Designing an antibody Fv against a DUF1540 domain-containing protein

The target, a DUF1540 domain-containing protein from Actinomycetes, has this sequence: MTDMLEMPRVSECSVTGCGYNHDGCHAFAITVGGSAARCDTFIDTTAKGGLDRVIAQVGACHRTDCTFNSELECGAPAIRVAPGKDIADCMTYEPR

The starting design is this antibody Fv: VH: DVQLQESGPSLVKPSQTLSLTCSVTGDSIDGGHWSWIRKFPGNRLEYMGYVYSDGYAYYNPSLKSRISITRDTSKNQYYLDLNSVTTEDTATYYCANYHGDYWGQGTLVTVSA VL: DIVLTQSPATLSVTPGNSVSLSCRASQSIGGMLHWYQQKSHESPRLLIKYHYRLHSGIPSRFRGRGRGTRFRLSINSVETEDFGMYFCQQNLLSSYTFGGGTKLEIK

Binder residues are marked HC for the heavy chain or LC for the light chain, with sequential numbering along each, and unmarked residues belong to the target. All structures and outcomes here come from computation, and none from experiment.

The site is mostly loops, with a little strand. At the start, HC His33, Tyr52 and Tyr56 gather around Pro83 to Lys85, while HC Tyr98 reaches Arg80 and Met91. LC Met32 and Tyr50 cover a patch including Phe68, Pro77 and Ala78, and LC Lys49 and Arg53 form salt bridges with Glu94. LC CDR3 meets Ser11, Glu12 and Arg80. Each variant is compared with the parent sequence, meaning the best design so far.

1. What happens with HC Tyr52 to Asn in CDR2, together with HC His99 to Val in CDR3? The pair is predicted to be severely damaging. In the parent, HC Tyr52 lies against Gly84 and hydrogen bonds to the Lys85 backbone, while HC His99 only grazes Met91 and Tyr93. The variant cannot be placed reliably on the target. Losing the aromatic ring is a plausible cause, though either mutation could contribute.

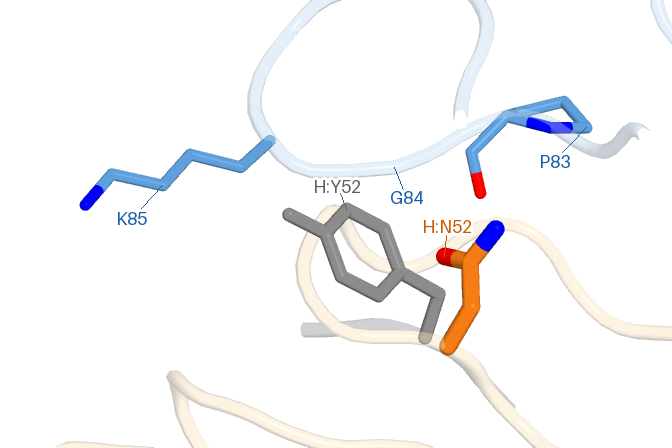
HC Tyr52 to Asn near Pro83, Gly84 and Lys85, with the variant overlaid on the parent's pose, the old side chain gray, the new one orange and target residues blue. Here and below, any dashes link polar atoms that lie close in one sampled model; the text counts only contacts that most of the models share.

2. What about HC Tyr52 to Ile on its own? It is expected to hurt, and again no dependable binding arrangement emerges. Isoleucine is hydrophobic, but it has neither a flat face to lay over Gly84 nor a hydroxyl for the Lys85 backbone. Tyrosine probably suits this spot because it offers both.

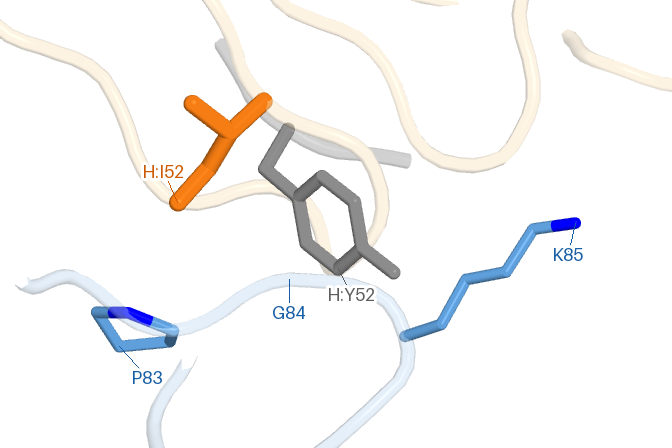
HC Tyr52 to Ile, shown with Pro83, Gly84 and Lys85.

3. How does LC Gly30 to Asp, in CDR1, fare? It outperforms the parent in silico and is carried forward. The glycine has no persistent contact with the target, and the aspartate just brushes Pro77 and Ala78. So faint a contact does not explain the gain, although replacing glycine can restrict a loop's flexibility.

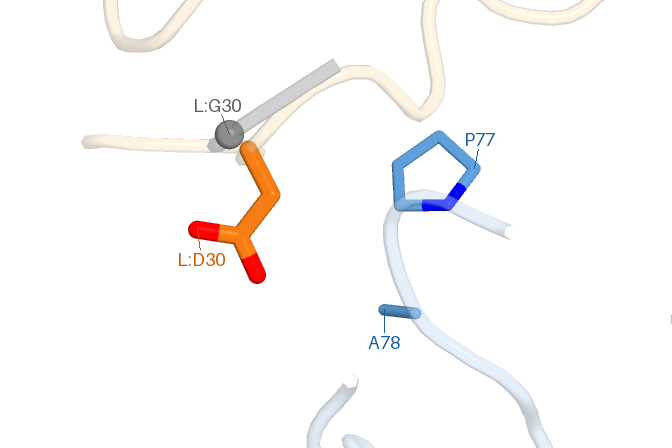
LC Gly30 to Asp beside Pro77 and Ala78.

4. Where does HC His33 to Tyr in CDR1, combined with LC Leu93 to Val in CDR3, lead? The combination is disfavored by the calculation and is dropped. Like the histidine, HC Tyr33 hydrogen bonds to the Pro83 backbone and rests on Met91. LC Val93 leans on Glu12 as the leucine does, and HC Tyr56 adds a hydrogen bond to Ser14. These contacts offer no reason for the decline, and neither mutation can be singled out.

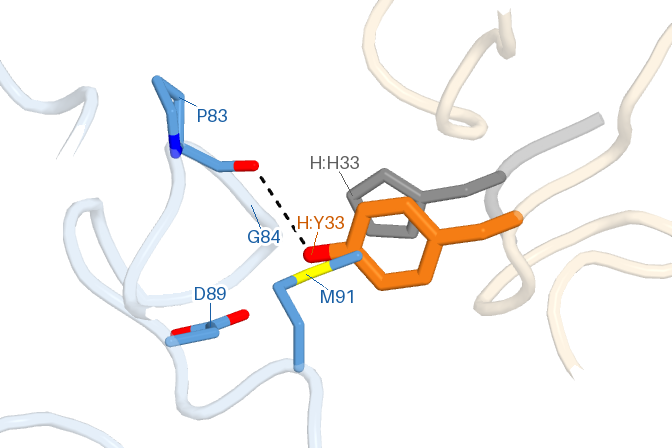
HC His33 to Tyr among Pro83, Gly84, Asp89 and Met91.

5. What follows from HC Tyr56 to Pro in CDR2, with LC Asn91 to Met in CDR3? This variant underperforms in silico. The proline gives up the tyrosine's packing against Pro83. LC Asn91 hydrogen bonds to Arg80 through its backbone, whereas the methionine only skims that residue. Either loss could matter, and proline may also distort its loop.

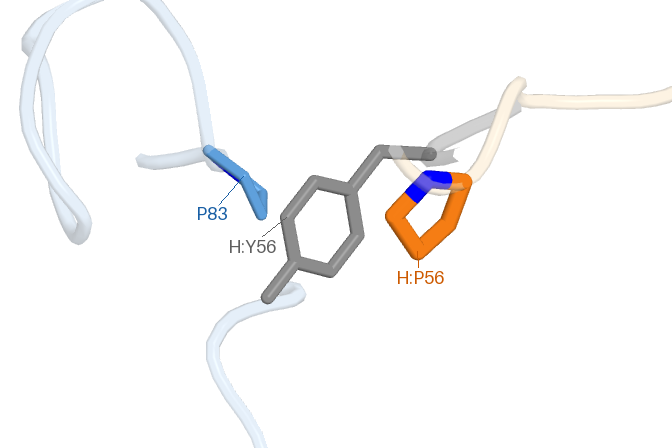
HC Tyr56 to Pro next to Pro83.

6. And LC His51 to Asp in CDR2, alongside LC Ser94 to Asp in CDR3? Together they are expected to hurt badly. In the parent, LC His51 hardly reaches Pro77, but LC Ser94 hydrogen bonds to both Glu12 and Arg80. The variant has no trustworthy modelled position. An aspartate at LC 94 might attract Arg80, yet it would also face the negative charge of Glu12. That repulsion is a reasonable suspect, though the mutation is not tested alone.

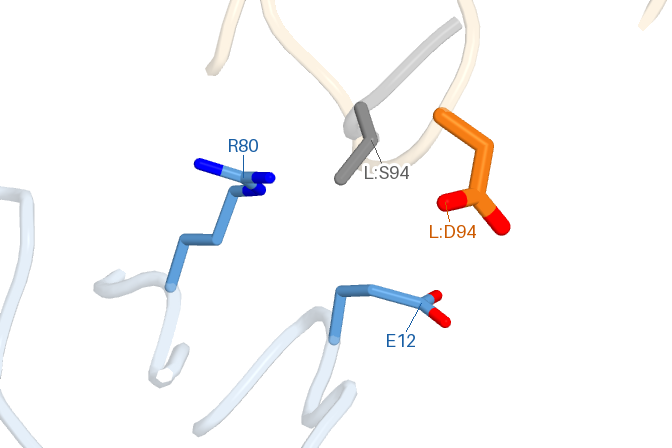
LC Ser94 to Asp with Glu12 and Arg80.

7. What does HC Tyr56 to Trp do? It is predicted to be tolerated, with no clear gain, so the parent stays. Tryptophan keeps the packing on Pro83 and extends it to Ser14. Aromatic faces sit well against proline rings, and either aromatic residue seems sufficient here.

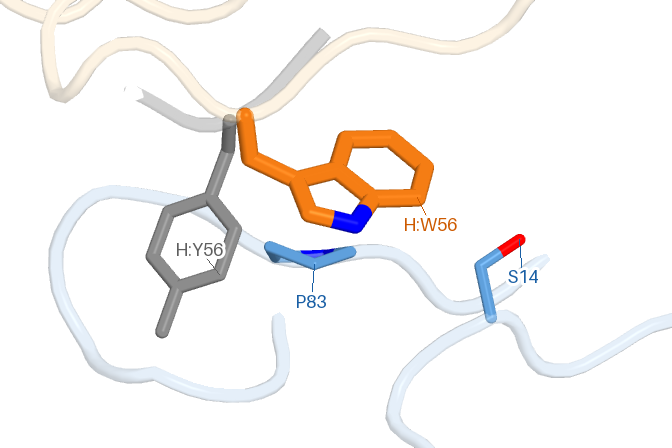
HC Tyr56 to Trp near Ser14 and Pro83.

8. How about HC Tyr56 to Gly, plus HC Tyr98 to Arg in CDR3? The calculation disfavors this pair. Glycine leaves Pro83 without its packing partner at HC 56. The arginine still lies against Met91, but lacks the tyrosine's hydrogen bond to Arg80 and brings a like charge near it. HC Tyr52, although unchanged, also loses hold of Gly84 and Lys85, suggesting that these neighboring contacts depend on one another.

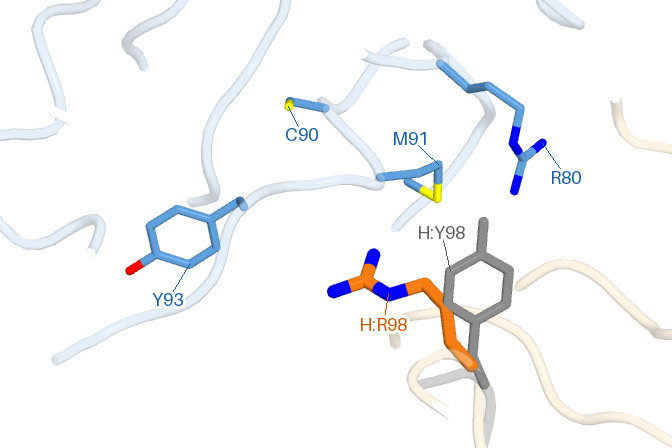
HC Tyr98 to Arg amid Arg80, Cys90, Met91 and Tyr93.

9. What is the effect of LC Leu92 to Lys, in CDR3? It is predicted to be damaging. Lysine keeps the packing against Ser11, but the hydrogen bond from the binder's backbone to that residue disappears. LC CDR1 contacts shift too: LC Asp30 settles on Ala78, and LC Met32 trades Pro77 for Ile79. A flexible, charged side chain may seat this loop less well than a hydrophobic one.

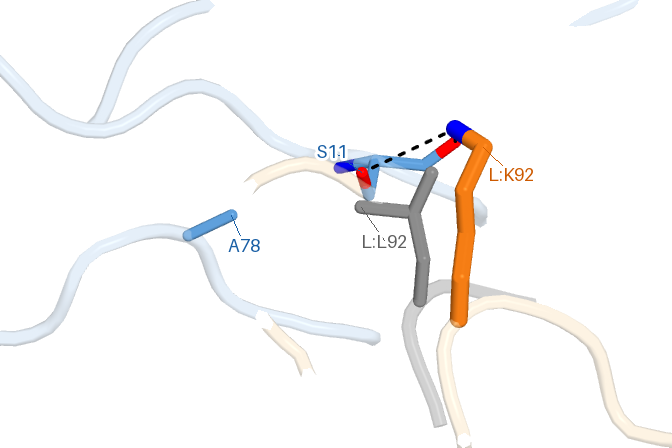
LC Leu92 to Lys beside Ser11 and Ala78.

10. What if HC His33 to Tyr is paired with HC His99 to Lys? This pairing is predicted to be advantageous and becomes the parent sequence. HC Tyr33 preserves the Pro83 and Met91 contacts, and HC Tyr56 again bonds to Ser14. Where HC His99 only grazes the surface, the lysine hydrogen bonds to the Tyr93 backbone. Its long side chain ends in a good donor for a backbone carbonyl. Since HC Tyr33 also appears in the disfavored fourth variant, the lysine is the likelier contributor, but it is not isolated here.

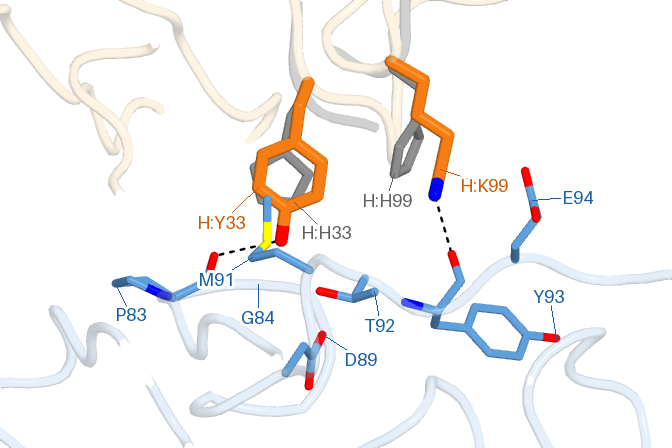
HC His33 to Tyr and HC His99 to Lys, with Pro83, Gly84, Asp89 and Met91 through Glu94.

11. What comes of HC Lys99 to Glu? The variant underperforms by a wide margin in silico. Glutamate loses the bond to Tyr93 and finds no lasting contact. HC Tyr98 leaves Met91 and HC Tyr56 releases Ser14, although HC Tyr52 gains packing on Lys85. A carboxylate cannot donate a hydrogen bond to a carbonyl, and nearby Glu94 may repel it, which supports a preference for a positive donor.

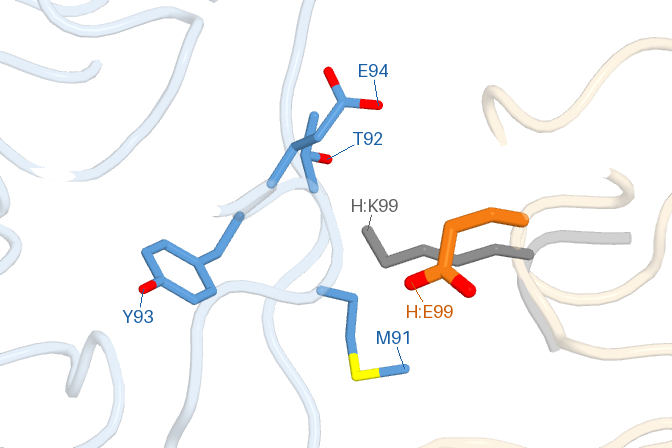
HC Lys99 to Glu near Met91, Thr92, Tyr93 and Glu94.

12. How do LC His51 to Ala and LC Asn91 to Val compare with the parent? They are predicted to be about neutral and are not adopted. Alanine sheds a marginal touch on Pro77. Valine loses the side-chain hydrogen bond that LC Asn91 makes to Arg80 in this parent, but keeps the backbone one. The backbone bond may be the more useful, since the disfavored methionine variant lacks it.

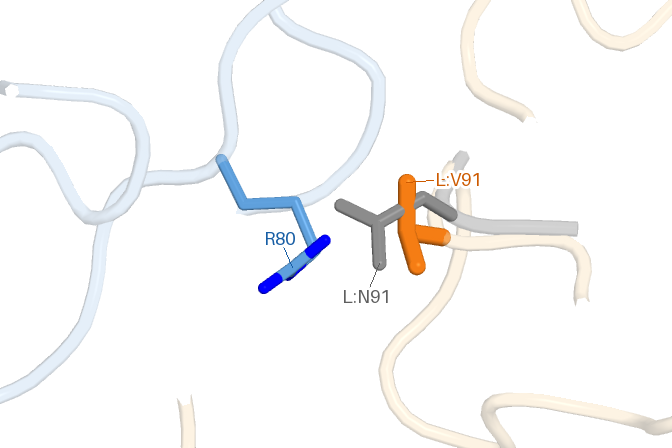
LC Asn91 to Val next to Arg80.

13. What results from LC Leu92 to Phe with LC Tyr96 to Leu, both in CDR3? The variant is favored by the calculation, and both mutations are carried forward. Phenylalanine retains the leucine's packing on Arg9 and Ser11 and its backbone bond to Ser11, while also reaching Ala78. LC Leu96 gives up the tyrosine's hydrogen bond and most of its contact with Arg80, and HC Tyr56 loses Ser14. Broader packing may outweigh those losses, but the credit belongs to the pair.

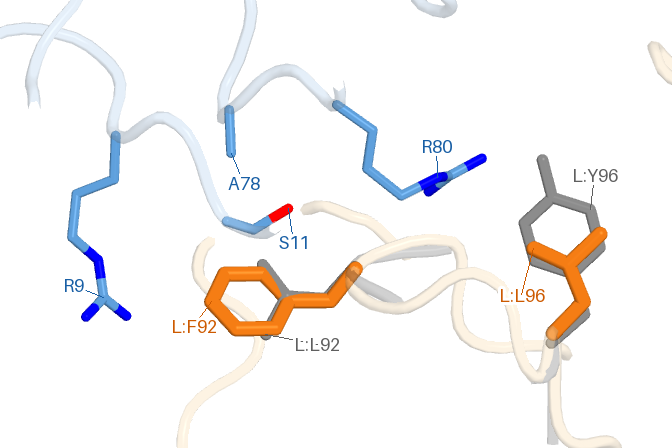
LC Leu92 to Phe and LC Tyr96 to Leu among Arg9, Ser11, Ala78 and Arg80.

14. What about HC Tyr33 to Phe together with HC Tyr98 to Ile? This is expected to hurt considerably. Phenylalanine stays on Met91 but has no hydroxyl for the Pro83 backbone. Isoleucine loses the bond to Arg80 and scarcely meets Met91. HC Lys99 also drops a bond it makes to the Met91 backbone in the parent, and a bond gained between LC Ser94 and Arg80 does not compensate. Hydrophobic bulk alone appears inadequate for at least one of the two positions.

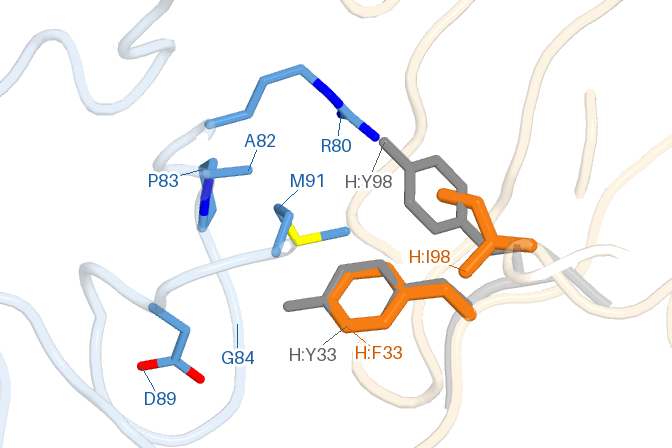
HC Tyr33 to Phe and HC Tyr98 to Ile, with Arg80, Ala82, Pro83, Gly84, Asp89 and Met91.

15. How does LC Ser28 to Gly in CDR1 fare with LC Tyr50 to Trp in CDR2? The pair is predicted to be damaging. Glycine removes only a faint contact with Arg9. Tryptophan keeps the tyrosine's packing on Phe68, Pro77 and Thr92 and adds Glu94. However, LC Arg53 loses its salt bridge to Glu94, LC Phe92 leaves Ala78, and HC Lys99 releases the Met91 backbone. The larger ring may crowd its neighbors, though a looser CDR1 could also contribute.

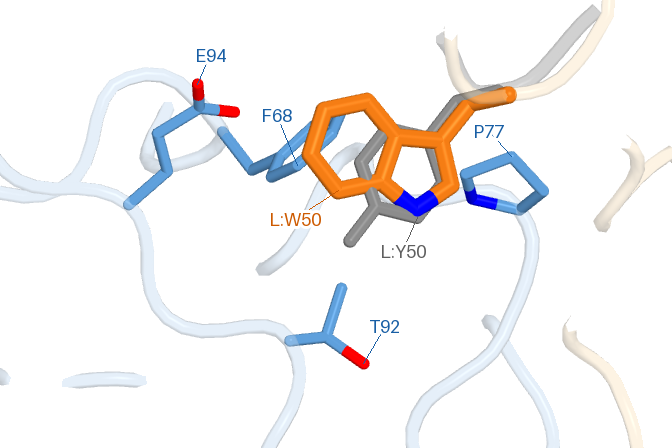
LC Tyr50 to Trp against Phe68, Pro77, Thr92 and Glu94.

The best design overall is the thirteenth variant, with this sequence: VH: DVQLQESGPSLVKPSQTLSLTCSVTGDSIDGGYWSWIRKFPGNRLEYMGYVYSDGYAYYNPSLKSRISITRDTSKNQYYLDLNSVTTEDTATYYCANYKGDYWGQGTLVTVSA VL: DIVLTQSPATLSVTPGNSVSLSCRASQSIDGMLHWYQQKSHESPRLLIKYHYRLHSGIPSRFRGRGRGTRFRLSINSVETEDFGMYFCQQNFLSSLTFGGGTKLEIK

It carries HC His33 to Tyr, HC His99 to Lys, LC Gly30 to Asp, LC Leu92 to Phe and LC Tyr96 to Leu. It far outperforms the start in silico, and its interface is modelled with confidence. Here LC Asp30 forms a salt bridge with Arg9, a possible benefit that is not apparent when the mutation first enters.

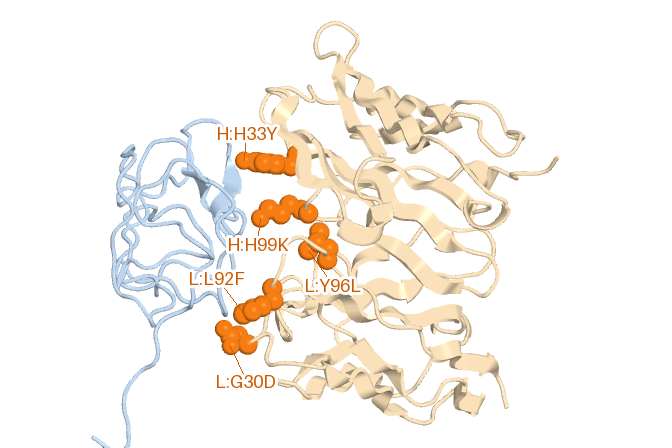
The final complex, with the target pale blue, the binder pale orange and side chains that differ from the start as orange spheres.

What, then, does this target want? On the heavy chain, the predictions favor rings that also hydrogen bond: tyrosine at HC 33 and HC 52 for the Pro83 to Lys85 stretch, and at HC 98 for Arg80 and Met91. They favor an aromatic residue at HC 56 over Pro83, and lysine at HC 99 for the Met91 and Tyr93 backbone.

On the light chain, they favor aspartate at LC 30 near Arg9, and a large hydrophobic residue at LC 92, with phenylalanine there and leucine at LC 96 doing best. The best design also retains LC Tyr50 against Phe68 and Pro77, positive charges at LC 49 and LC 53 for Glu94, and backbone bonds from LC CDR3 to Ser11, Glu12 and Arg80.

Single mutations argue against glutamate at HC 99, lysine at LC 92 and isoleucine at HC 52. Paired mutations suggest, less firmly, avoiding an acid at LC 94, extra bulk at LC 50 and the loss of the other heavy-chain rings or their hydrogen bonds.